# Designing a minibinder against a bacterial antitoxin

Target, a bacterial antitoxin: MSTMVTVHFPKTVYQRLQQQAKVLKKPVDDIVVQTVQRGLPLWLDIIPPDFERDLAQLDKLSAAQLRKIAGHKLAGIKQRKLDELLQKNSDGTLTSKEAVRLDAIHLEANLLMLKKAKALALLKDKGHKPPPSKRRG

Starting binder: MEEELSSLSSAEKVVKLWKAMLESIIELKENKGSKEEAKKTMEKFEEEFVELLSDSFGDDDIEELLKDMRRNLKRVIR

Backbone model:
């Protein structure tokens, strides 16, 4: 699916896009899309608005609840698919459709890890006086 | 950025640091950064996370986080 929009470019910007298209032997529309994608942070389009709310909610959880979140793992099927796609990325055999799927699963995994890392840090903050690491005995 | 960190809780520092890491991964991937640059960048983030979390938790929890962070490196290196 695509969304149609109309944009106006300064003449010099459009001329640069056209020259790039000639060099790469691609339609200018493709060059415009690629240039915009390169300029946008990937996570802006993928991070759900509810994720920031979920992160904020961790502040209100008990230590037991935070420990449970710190132990969360990506579903086993998704973890295996992520590892498979990461291997294909390293081997140079990843297709364009697989790259989109890899981006989505990889972002989901990173958001989960952020949530886990915050939970661990909150446990640290709640126990800001950890037991002495010394062993005198 | 550093002046803000001096007043932040450990949780706030971790969230900021992880988001910065995600942005760096995206930049390295899109700019086709060298394998060496990607390794240095990820190693720097790993050191910072270990420093933030080392007082609080057993090595197993930190090791799990580092394992998942190393998957980020595989995303950048082709």
């Amino acid at each position: 699916m695509s969304t149609m929009v109309t944009v106006h470019f300064p003449k010099t910007v459009y001329q640069r896009l056209q020259q790039q298209a000639k060099v790469l032997k691609k339609p200018v529309d493709d060059i415009v899309v690629q240039t915009v994608q390169r300029g946008l942070p990937l996570w802006l389009d993928i991070i759900p608005p509810d994720f920031e709310r979920d992160l904020a909610q961790l502040d209100k959880l008990s230590a037991a609840q935070l420990r449970k979140i710190a132990g969360h793992k990506l579903a086993g099927i998704k973890q295996r698919k992520l590892d498979e796609l990461l291997q294909k990325n390293s081997d140079g055999t990843l297709t364009s459709k697989e790259a989109v799927r890899l981006d989505a699963i990889h972002l989901e995994a990173n958001l989960l890890m952020l949530k886990k890392a915050k939970a661990l840090a909150l446990l640290k903050d709640k126990g800001h006086k950890p037991p002495p690491s010394k062993r005198r005995g | 950025m550093e002046e803000e960190l001096s007043s932040l809780s450990s949780a706030e520092k971790v969230v900021k640091l992880w988001k910065a890491m995600l942005e760096s991964i995206i930049e390295l991937k899109e700019n086709k950064g060298s394998k060496e640059e990607a390794k240095k960048t990820m190693e720097k983030f790993e050191e910072e996370f270990v420093e933030l979390l080392s007082d609080s938790f057993g090595d197993d929890d930190i090791e799990e986080l580092l394992k998942d962070m190393r998957r980020n490196l595989k995303r950048v290196i082709r």

All structures and effects described here are computed predictions of the binding interface, not measurements.

## Candidate 1: Lys19Gln

Lys19Gln, applied to the starting binder, yields a looser predicted complex. Lys19, in the binder's helix 2, forms a salt bridge with target Glu52. Glutamine rests against target Trp43 but has no charge to offer the acid. The lost pairing probably outweighs a new one between binder Asp68 and target Lys116. The starting design remains the reference, the best so far.

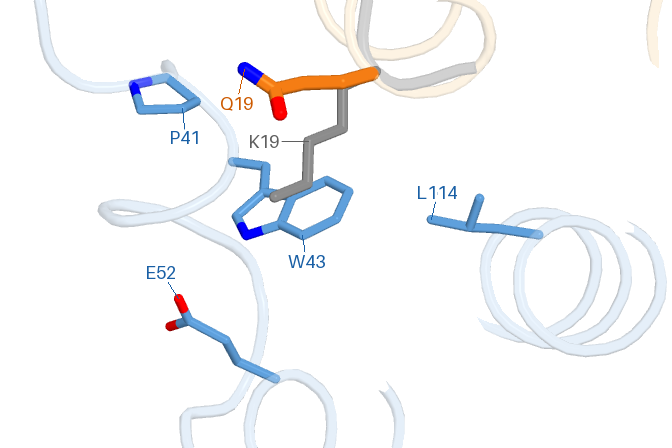
Lys19Gln beside target Trp43 and Glu52, with the old side chain gray, the new one orange and target residues blue. Dashes in these pictures mark polar contacts in a single prediction; the text counts only contacts that most of the models share.

## Candidate 2: Ser10Pro

The Ser10Pro variant is predicted to bind less strongly than the reference. Ser10, early in helix 2, hydrogen-bonds to target Asp125 through its side chain and backbone. Proline has neither a hydroxyl nor a backbone NH, so it merely leans on Asp125, and neighboring binder Ala11 also loses its backbone bond to that residue. The acid appears to need donors here, and Ser10 stays.

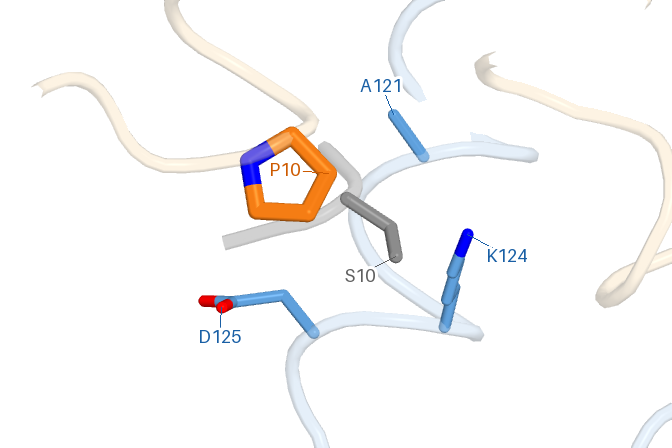
Ser10Pro with target Ala121, Lys124 and Asp125.

## Candidate 3: Trp18Arg, Leu22Phe and Lys74Gln

Our model suggests that Trp18Arg, Leu22Phe and Lys74Gln together hinder recognition of the target. In helix 2, Trp18 lies against the target's Asn110, Met113 and Leu114 and hydrogen-bonds to the Asn110 backbone. Arginine keeps Leu114 but turns to pair with target Asp45, while Phe22 trades target Asn110 for Leu44 and Asp45. In helix 4, Gln74 loses the backbone bond to target Asn89.

Replacing a ring with a charge on a largely nonpolar patch may be costly, but the effects cannot be separated. The set is dropped.

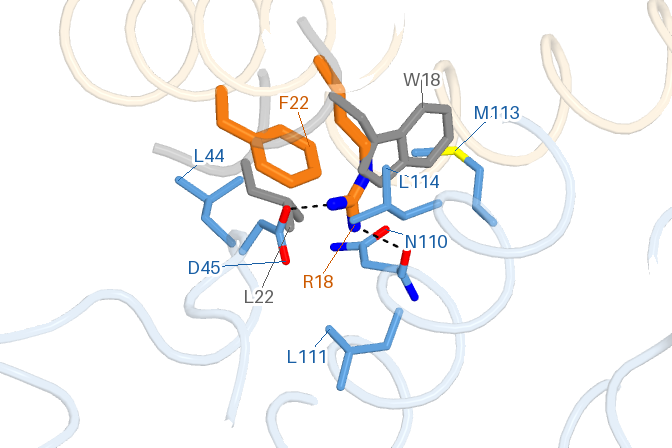
Trp18Arg and Leu22Phe near target Leu44, Asp45, Asn110, Met113 and Leu114.

## Candidate 4: Leu52Trp

For Leu52Trp, the computed consequence for complex formation is a loss. The backbone of Leu52, in helix 3, hydrogen-bonds to target Lys124. With tryptophan the binder shifts, that bond disappears, and the ring only grazes target Ala121. Binder Asn72 also lets go of target His106 and Asn110. The added bulk seems to disturb the fit without supplying useful packing, so the reference stands.

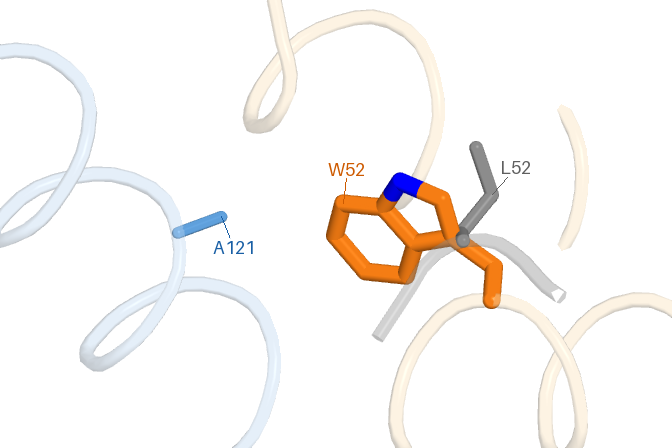
Leu52Trp near target Ala121, with the old binder laid onto the new pose.

## Candidate 5: Ala11Asp, Val15Ala and Trp18Phe

Checked in silico, Ala11Asp, Val15Ala and Trp18Phe look like a major downgrade. These helix 2 positions normally cover a stretch of the target: Ala11 meets Lys118, Ala121 and Leu122, Val15 meets Leu114 and Lys118, and Trp18 meets Asn110, Met113 and Leu114.

The variant cannot be placed on the target with confidence, so its contacts are unknown. An acid near target Asp125 and reduced nonpolar bulk are possible causes, neither tested alone here. The combination is discarded.

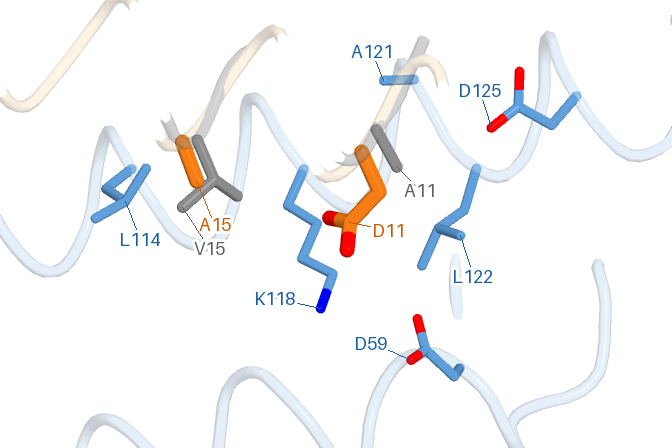
Ala11Asp and Val15Ala laid onto the earlier design's pose, near target Leu114, Lys118, Ala121, Leu122 and Asp125.

## Candidate 6: Ile26Trp, Leu52Phe and Asp61Glu

The predicted outcome for Ile26Trp, Leu52Phe and Asp61Glu is essentially no change in affinity. The pose shifts, and Trp26 in helix 2 packs against target Leu42 and Ile46, where isoleucine only brushed Leu42. Meanwhile Phe52 gives up the backbone bond to target Lys124, and Glu61 in helix 4 largely leaves target Leu120. Gains and losses may cancel, and the reference is unchanged.

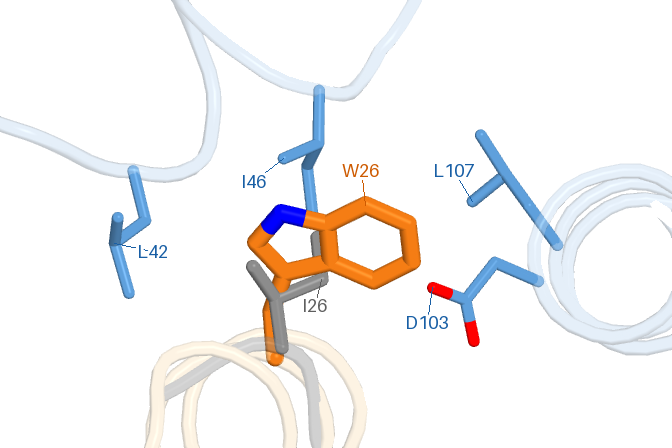
Ile26Trp near target Leu42 and Ile46, with the old binder laid onto the new pose.

## Candidate 7: Leu53Phe

Leu53Phe yields a binder modelled to hold the target more tightly. Leu53, in helix 3, scarcely reaches target Ala121, whereas the longer ring settles against both Leu120 and Ala121. Binder Ile62 also gains contact with target Leu120 as binder Phe57 loses it. Phenylalanine probably fills an underused nonpolar space, and this design becomes the reference.

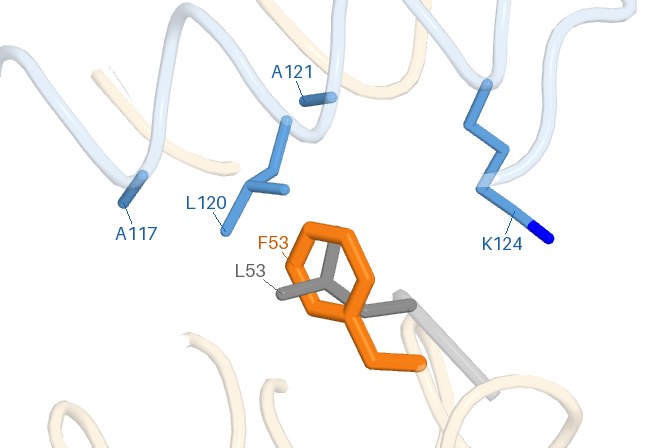
Leu53Phe among target Ala117, Leu120, Ala121 and Lys124.

## Candidate 8: Trp18Phe

The Trp18Phe variant is expected to bind more strongly than the reference. By now Trp18 no longer hydrogen-bonds to target Asn110, and phenylalanine preserves its packing on target Met113 and Leu114. Elsewhere, binder Ile26, Phe49 and Leu52 come to rest on target Leu42, Ala117 and Lys124, respectively.

The smaller ring may let the surfaces settle together, and it is carried forward. This points suspicion in candidate 5 toward Ala11Asp or Val15Ala, although the background has changed since then.

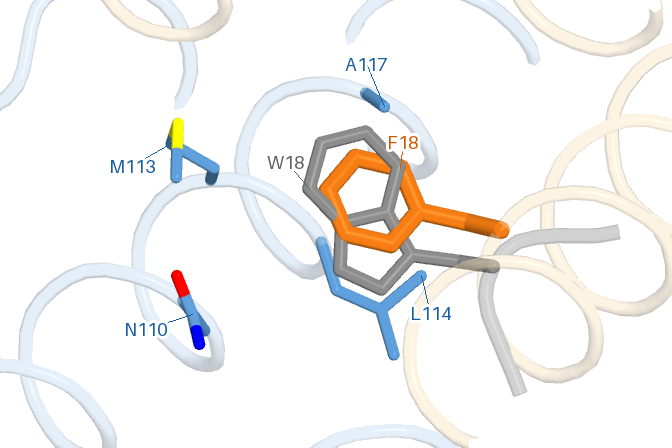
Trp18Phe with target Asn110, Met113, Leu114 and Ala117.

## Candidate 9: Glu12Gln, Glu30Ala and Arg78Gln

Our model suggests that Glu12Gln, Glu30Ala and Arg78Gln together enhance recognition of the target. Positions 12 and 30 lie in helix 2, and 78 is the binder's last residue. None of the old side chains holds a steady target contact, and of the new ones only Ala30 comes close, skimming target Leu42. The contacts do not explain the gain. All three substitutions enter the reference.

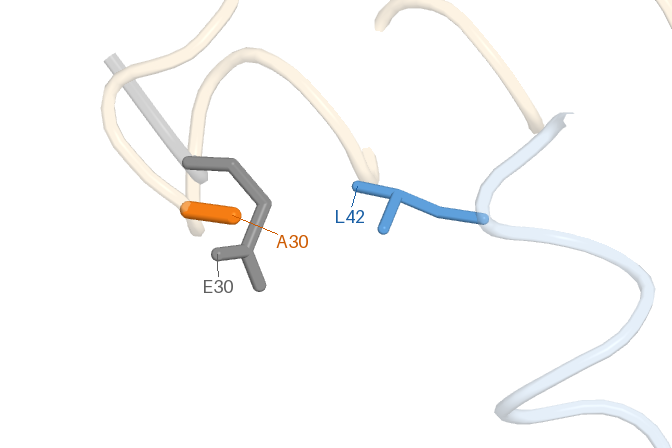
Glu30Ala near target Leu42.

## Candidate 10: Val15Ile

Val15Ile brings a predicted loss in complex formation. Like valine, isoleucine lies against target Lys118, and its extra carbon also reaches target Leu55. However, binder Leu52 stops packing against target Lys124. The larger side chain may nudge the binder out of its best seating, though the contacts leave the cause unclear. Val15 stays.

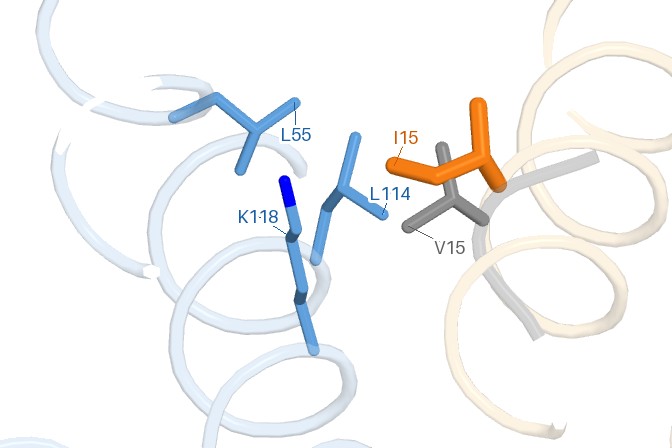
Val15Ile with target Leu55, Leu114 and Lys118.

## Candidate 11: Ile26Ala, Asp55Gly and Asp68Met

In silico, Ile26Ala, Asp55Gly and Asp68Met amount to a severe downgrade. Alanine cannot maintain the packing of Ile26 on target Leu42 and Ile46. Gly55, in the loop after helix 3, forfeits a salt bridge to target Lys124. Met68, in helix 4, keeps target Met113 but loses the salt bridge to Lys116.

The pose shifts, and binder Lys19 and Leu22 leave target Trp43. Weakening several separate anchors probably explains the size of the drop, and none of these changes is kept.

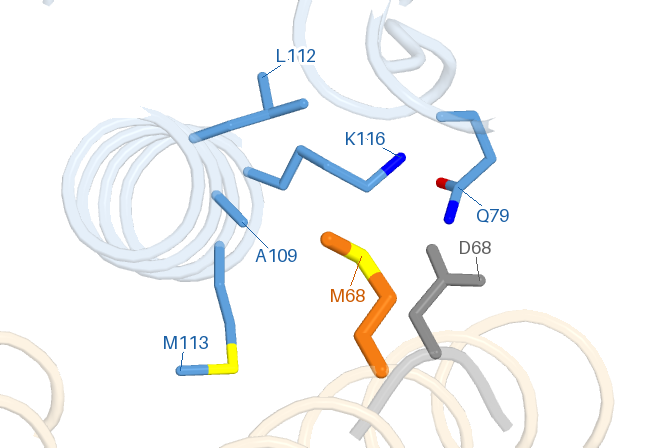
Asp68Met near target Ala109, Met113 and Lys116.

## Candidate 12: Phe18Leu, Asp59Asn and Arg71Ala

Phe18Leu, Asp59Asn and Arg71Ala are predicted to cause a large loss of affinity. Leu18 still touches target Met113 and Leu114. In the loop before helix 4, Asn59 exchanges a salt bridge with target Arg67 for a hydrogen bond to the target's Pro131 backbone. Ala71, in helix 4, gives up arginine's pairing with target Asp83 and its packing on Gln79.

The broken charge pairs are the most visible suspects, though leucine may contribute. The reference holds.

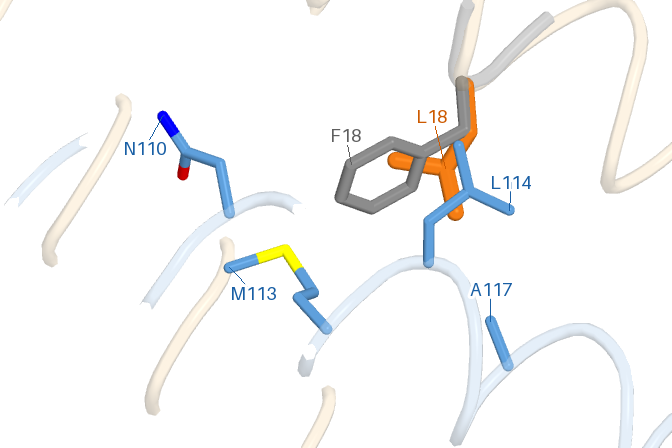
Phe18Leu with target Asn110, Met113, Leu114 and Ala117.

## Candidate 13: Ile25Leu, Ser56Ile and Asp60Glu

Ile25Leu, Ser56Ile and Asp60Glu yield a much looser predicted complex. Position 25 in helix 2 and position 60 in helix 4 lose faint contacts with target His106 and Ser133, respectively, while Ile56 in the loop just reaches target Pro130. Binder Leu52 also stops packing on target Lys124. Such small changes do not account for so large a drop. The set is rejected.

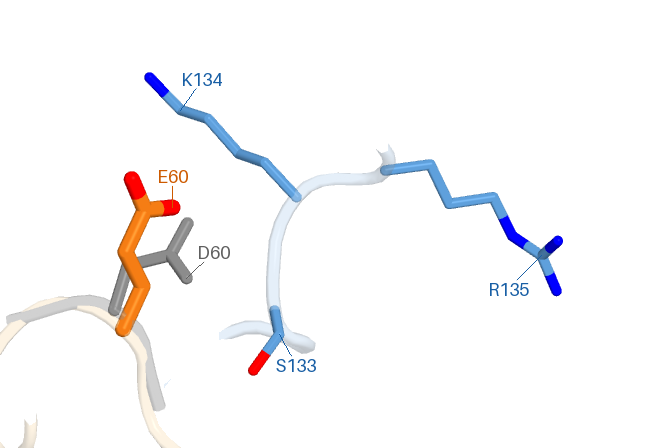
Asp60Glu near target Ser133, Lys134 and Arg135.

## Candidate 14: Lys19Gln

On the current reference, the Lys19Gln variant is computed to bind less strongly. Lysine now both lies against target Trp43 and pairs with target Glu52, and glutamine preserves only the packing. New contacts from binder Ser9 and Ser10 apparently do not compensate. The same result in two backgrounds supports a role for the positive charge, and Lys19 stays.

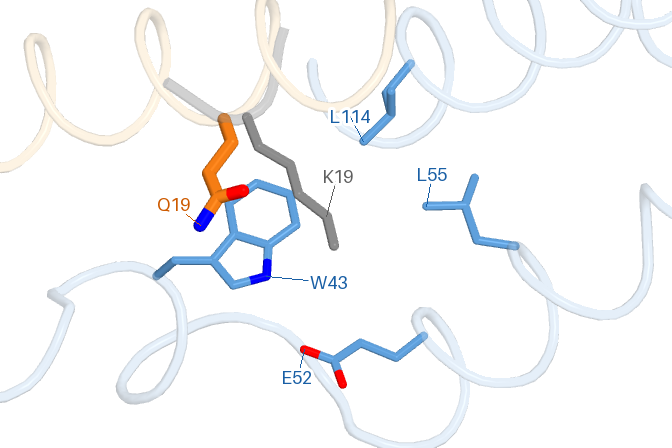
Lys19Gln with target Trp43, Glu52, Leu55 and Leu114.

## Candidate 15: Asp68Met

Our model suggests that Asp68Met alone hinders recognition of the target. Methionine spreads across the target's Ala109, Asn110 and Met113 but surrenders aspartate's salt bridge to Lys116. Although binder Asp61 takes over that pairing, binder Ile62 and Arg71 lose their packing on target Leu120 and Gln79.

An acid at 68 may help position helix 4, so Asp68 is retained. The drop is smaller than in candidate 11, suggesting that the other substitutions there also cost something.

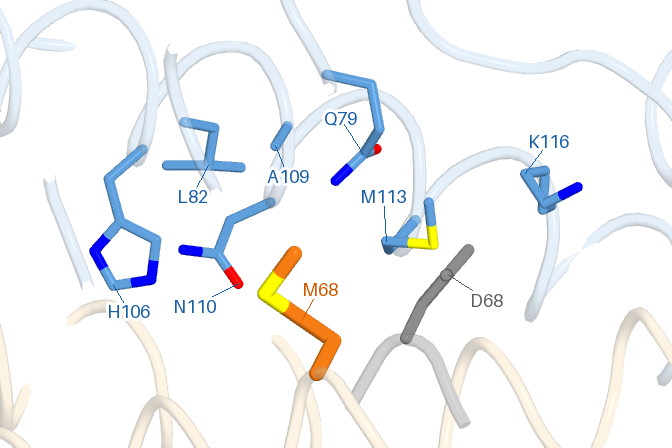
Asp68Met near target Ala109, Asn110, Met113 and Lys116.

## Candidate 16: Lys19Ser, Glu27Asp and Phe45Leu

Together, Lys19Ser, Glu27Asp and Phe45Leu give a modelled loss in complex formation. Serine is too short for target Trp43 and Glu52, and Asp27 in helix 2 no longer reaches target Leu42. Leu45, in helix 3, loses a marginal contact with target Ala117. Binder Arg71 also parts from target Asp83. The result fits a preference for lysine at 19 without isolating it, and the reference stands.

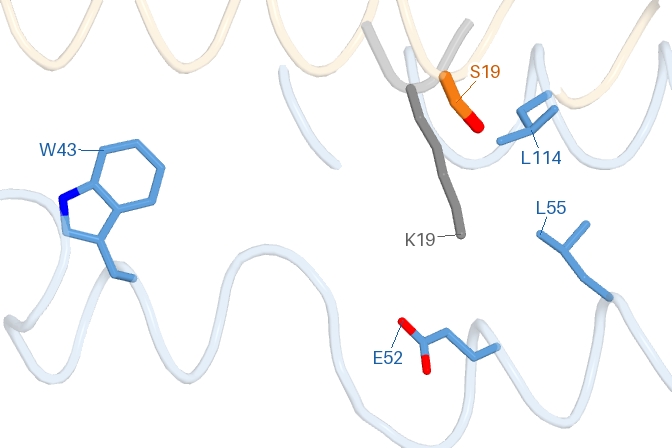
Lys19Ser with target Trp43, Glu52, Leu55 and Leu114.

## Candidate 17: Lys19Tyr, Arg71Asn and Asn72Gly

Checked computationally, Lys19Tyr, Arg71Asn and Asn72Gly look like a steep downgrade. Tyrosine packs against the target's Trp43, Ile47 and Leu114 but cannot form the salt bridge to Glu52. Asn71 loses target Gln79 and Asp83. Gly72 loses hydrogen bonds to target Gln79 and His106, along with packing on Leu82 and Met113.

The pose shifts, probably in part because helix 4 has lost its polar hold. These substitutions are not kept.

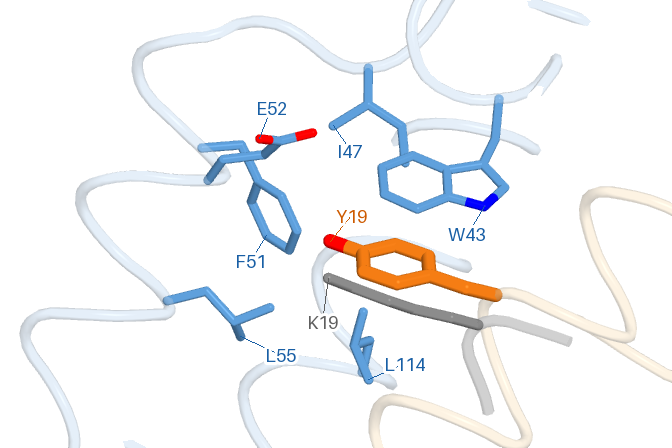
Lys19Tyr near target Trp43, Ile47, Glu52 and Leu114.

## Candidate 18: Leu52Val, Asp61Gly and Leu65Ile

For Leu52Val, Asp61Gly and Leu65Ile, predicted affinity is about unchanged. Valine preserves the backbone bond and packing with target Lys124. In helix 4, Ile65 keeps target Met113 and Ala117 and adds Lys116, while Gly61 loses target Ala70 and the salt bridge to Arg67. A new pairing of binder Glu64 with target Lys116 may offset that loss. The reference is retained.

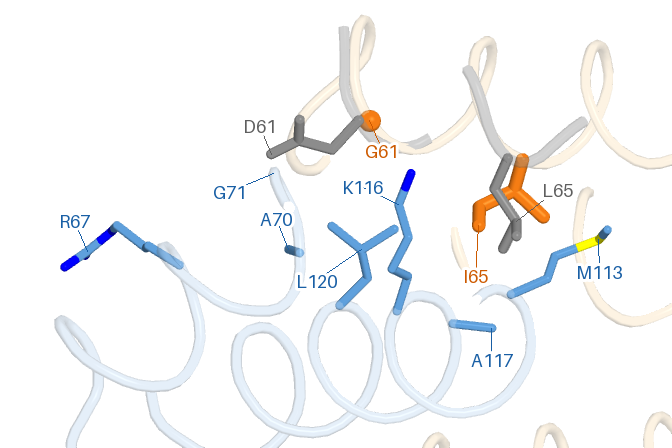
Leu65Ile and Asp61Gly near target Arg67, Ala70, Met113, Lys116 and Ala117.

## The final design

The best design is candidate 9, which carries Glu12Gln, Trp18Phe, Glu30Ala, Leu53Phe and Arg78Gln. It is predicted to bind far better than the starting binder, with a confidently modelled interface.

Final binder: MEEELSSLSSAQKVVKLFKAMLESIIELKANKGSKEEAKKTMEKFEEEFVELFSDSFGDDDIEELLKDMRRNLKRVIQ

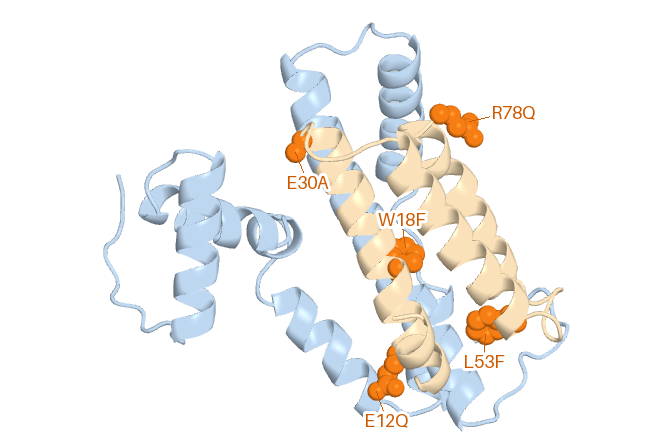
The final complex, with the target pale blue, the binder pale orange and side chains that differ from the start as orange spheres.

## What this target wants from a binder

The predictions favor well-fitted nonpolar side chains along the target helix bearing Met113, Leu114, Ala117, Leu120 and Ala121. Phenylalanine at binder positions 18 and 53 has the clearest support, with Ala11, Val14, Phe49, Ile62 and Leu65 completing the surface. Binder Leu22 and Ile26 cover a second patch at target Leu42, Trp43 and Ile46.

Around this core, the predictions favor complementary polar groups. Single substitutions support binder Ser10 as a donor to target Asp125, binder Lys19 opposite target Glu52, and binder Asp68 opposite target Lys116. Evidence from combined substitutions is less direct, but favors keeping binder Asp55, Asp59, Arg71 and Asn72, which meet target Lys124, Arg67, Asp83 and Gln79, respectively.

The models argue against proline at binder position 10, isoleucine at 15, tryptophan at 52, and neutral replacements at 19 or 68. Added bulk is favored where it appears to fill a gap, as at 53, provided the surrounding charge pairs and hydrogen bonds survive.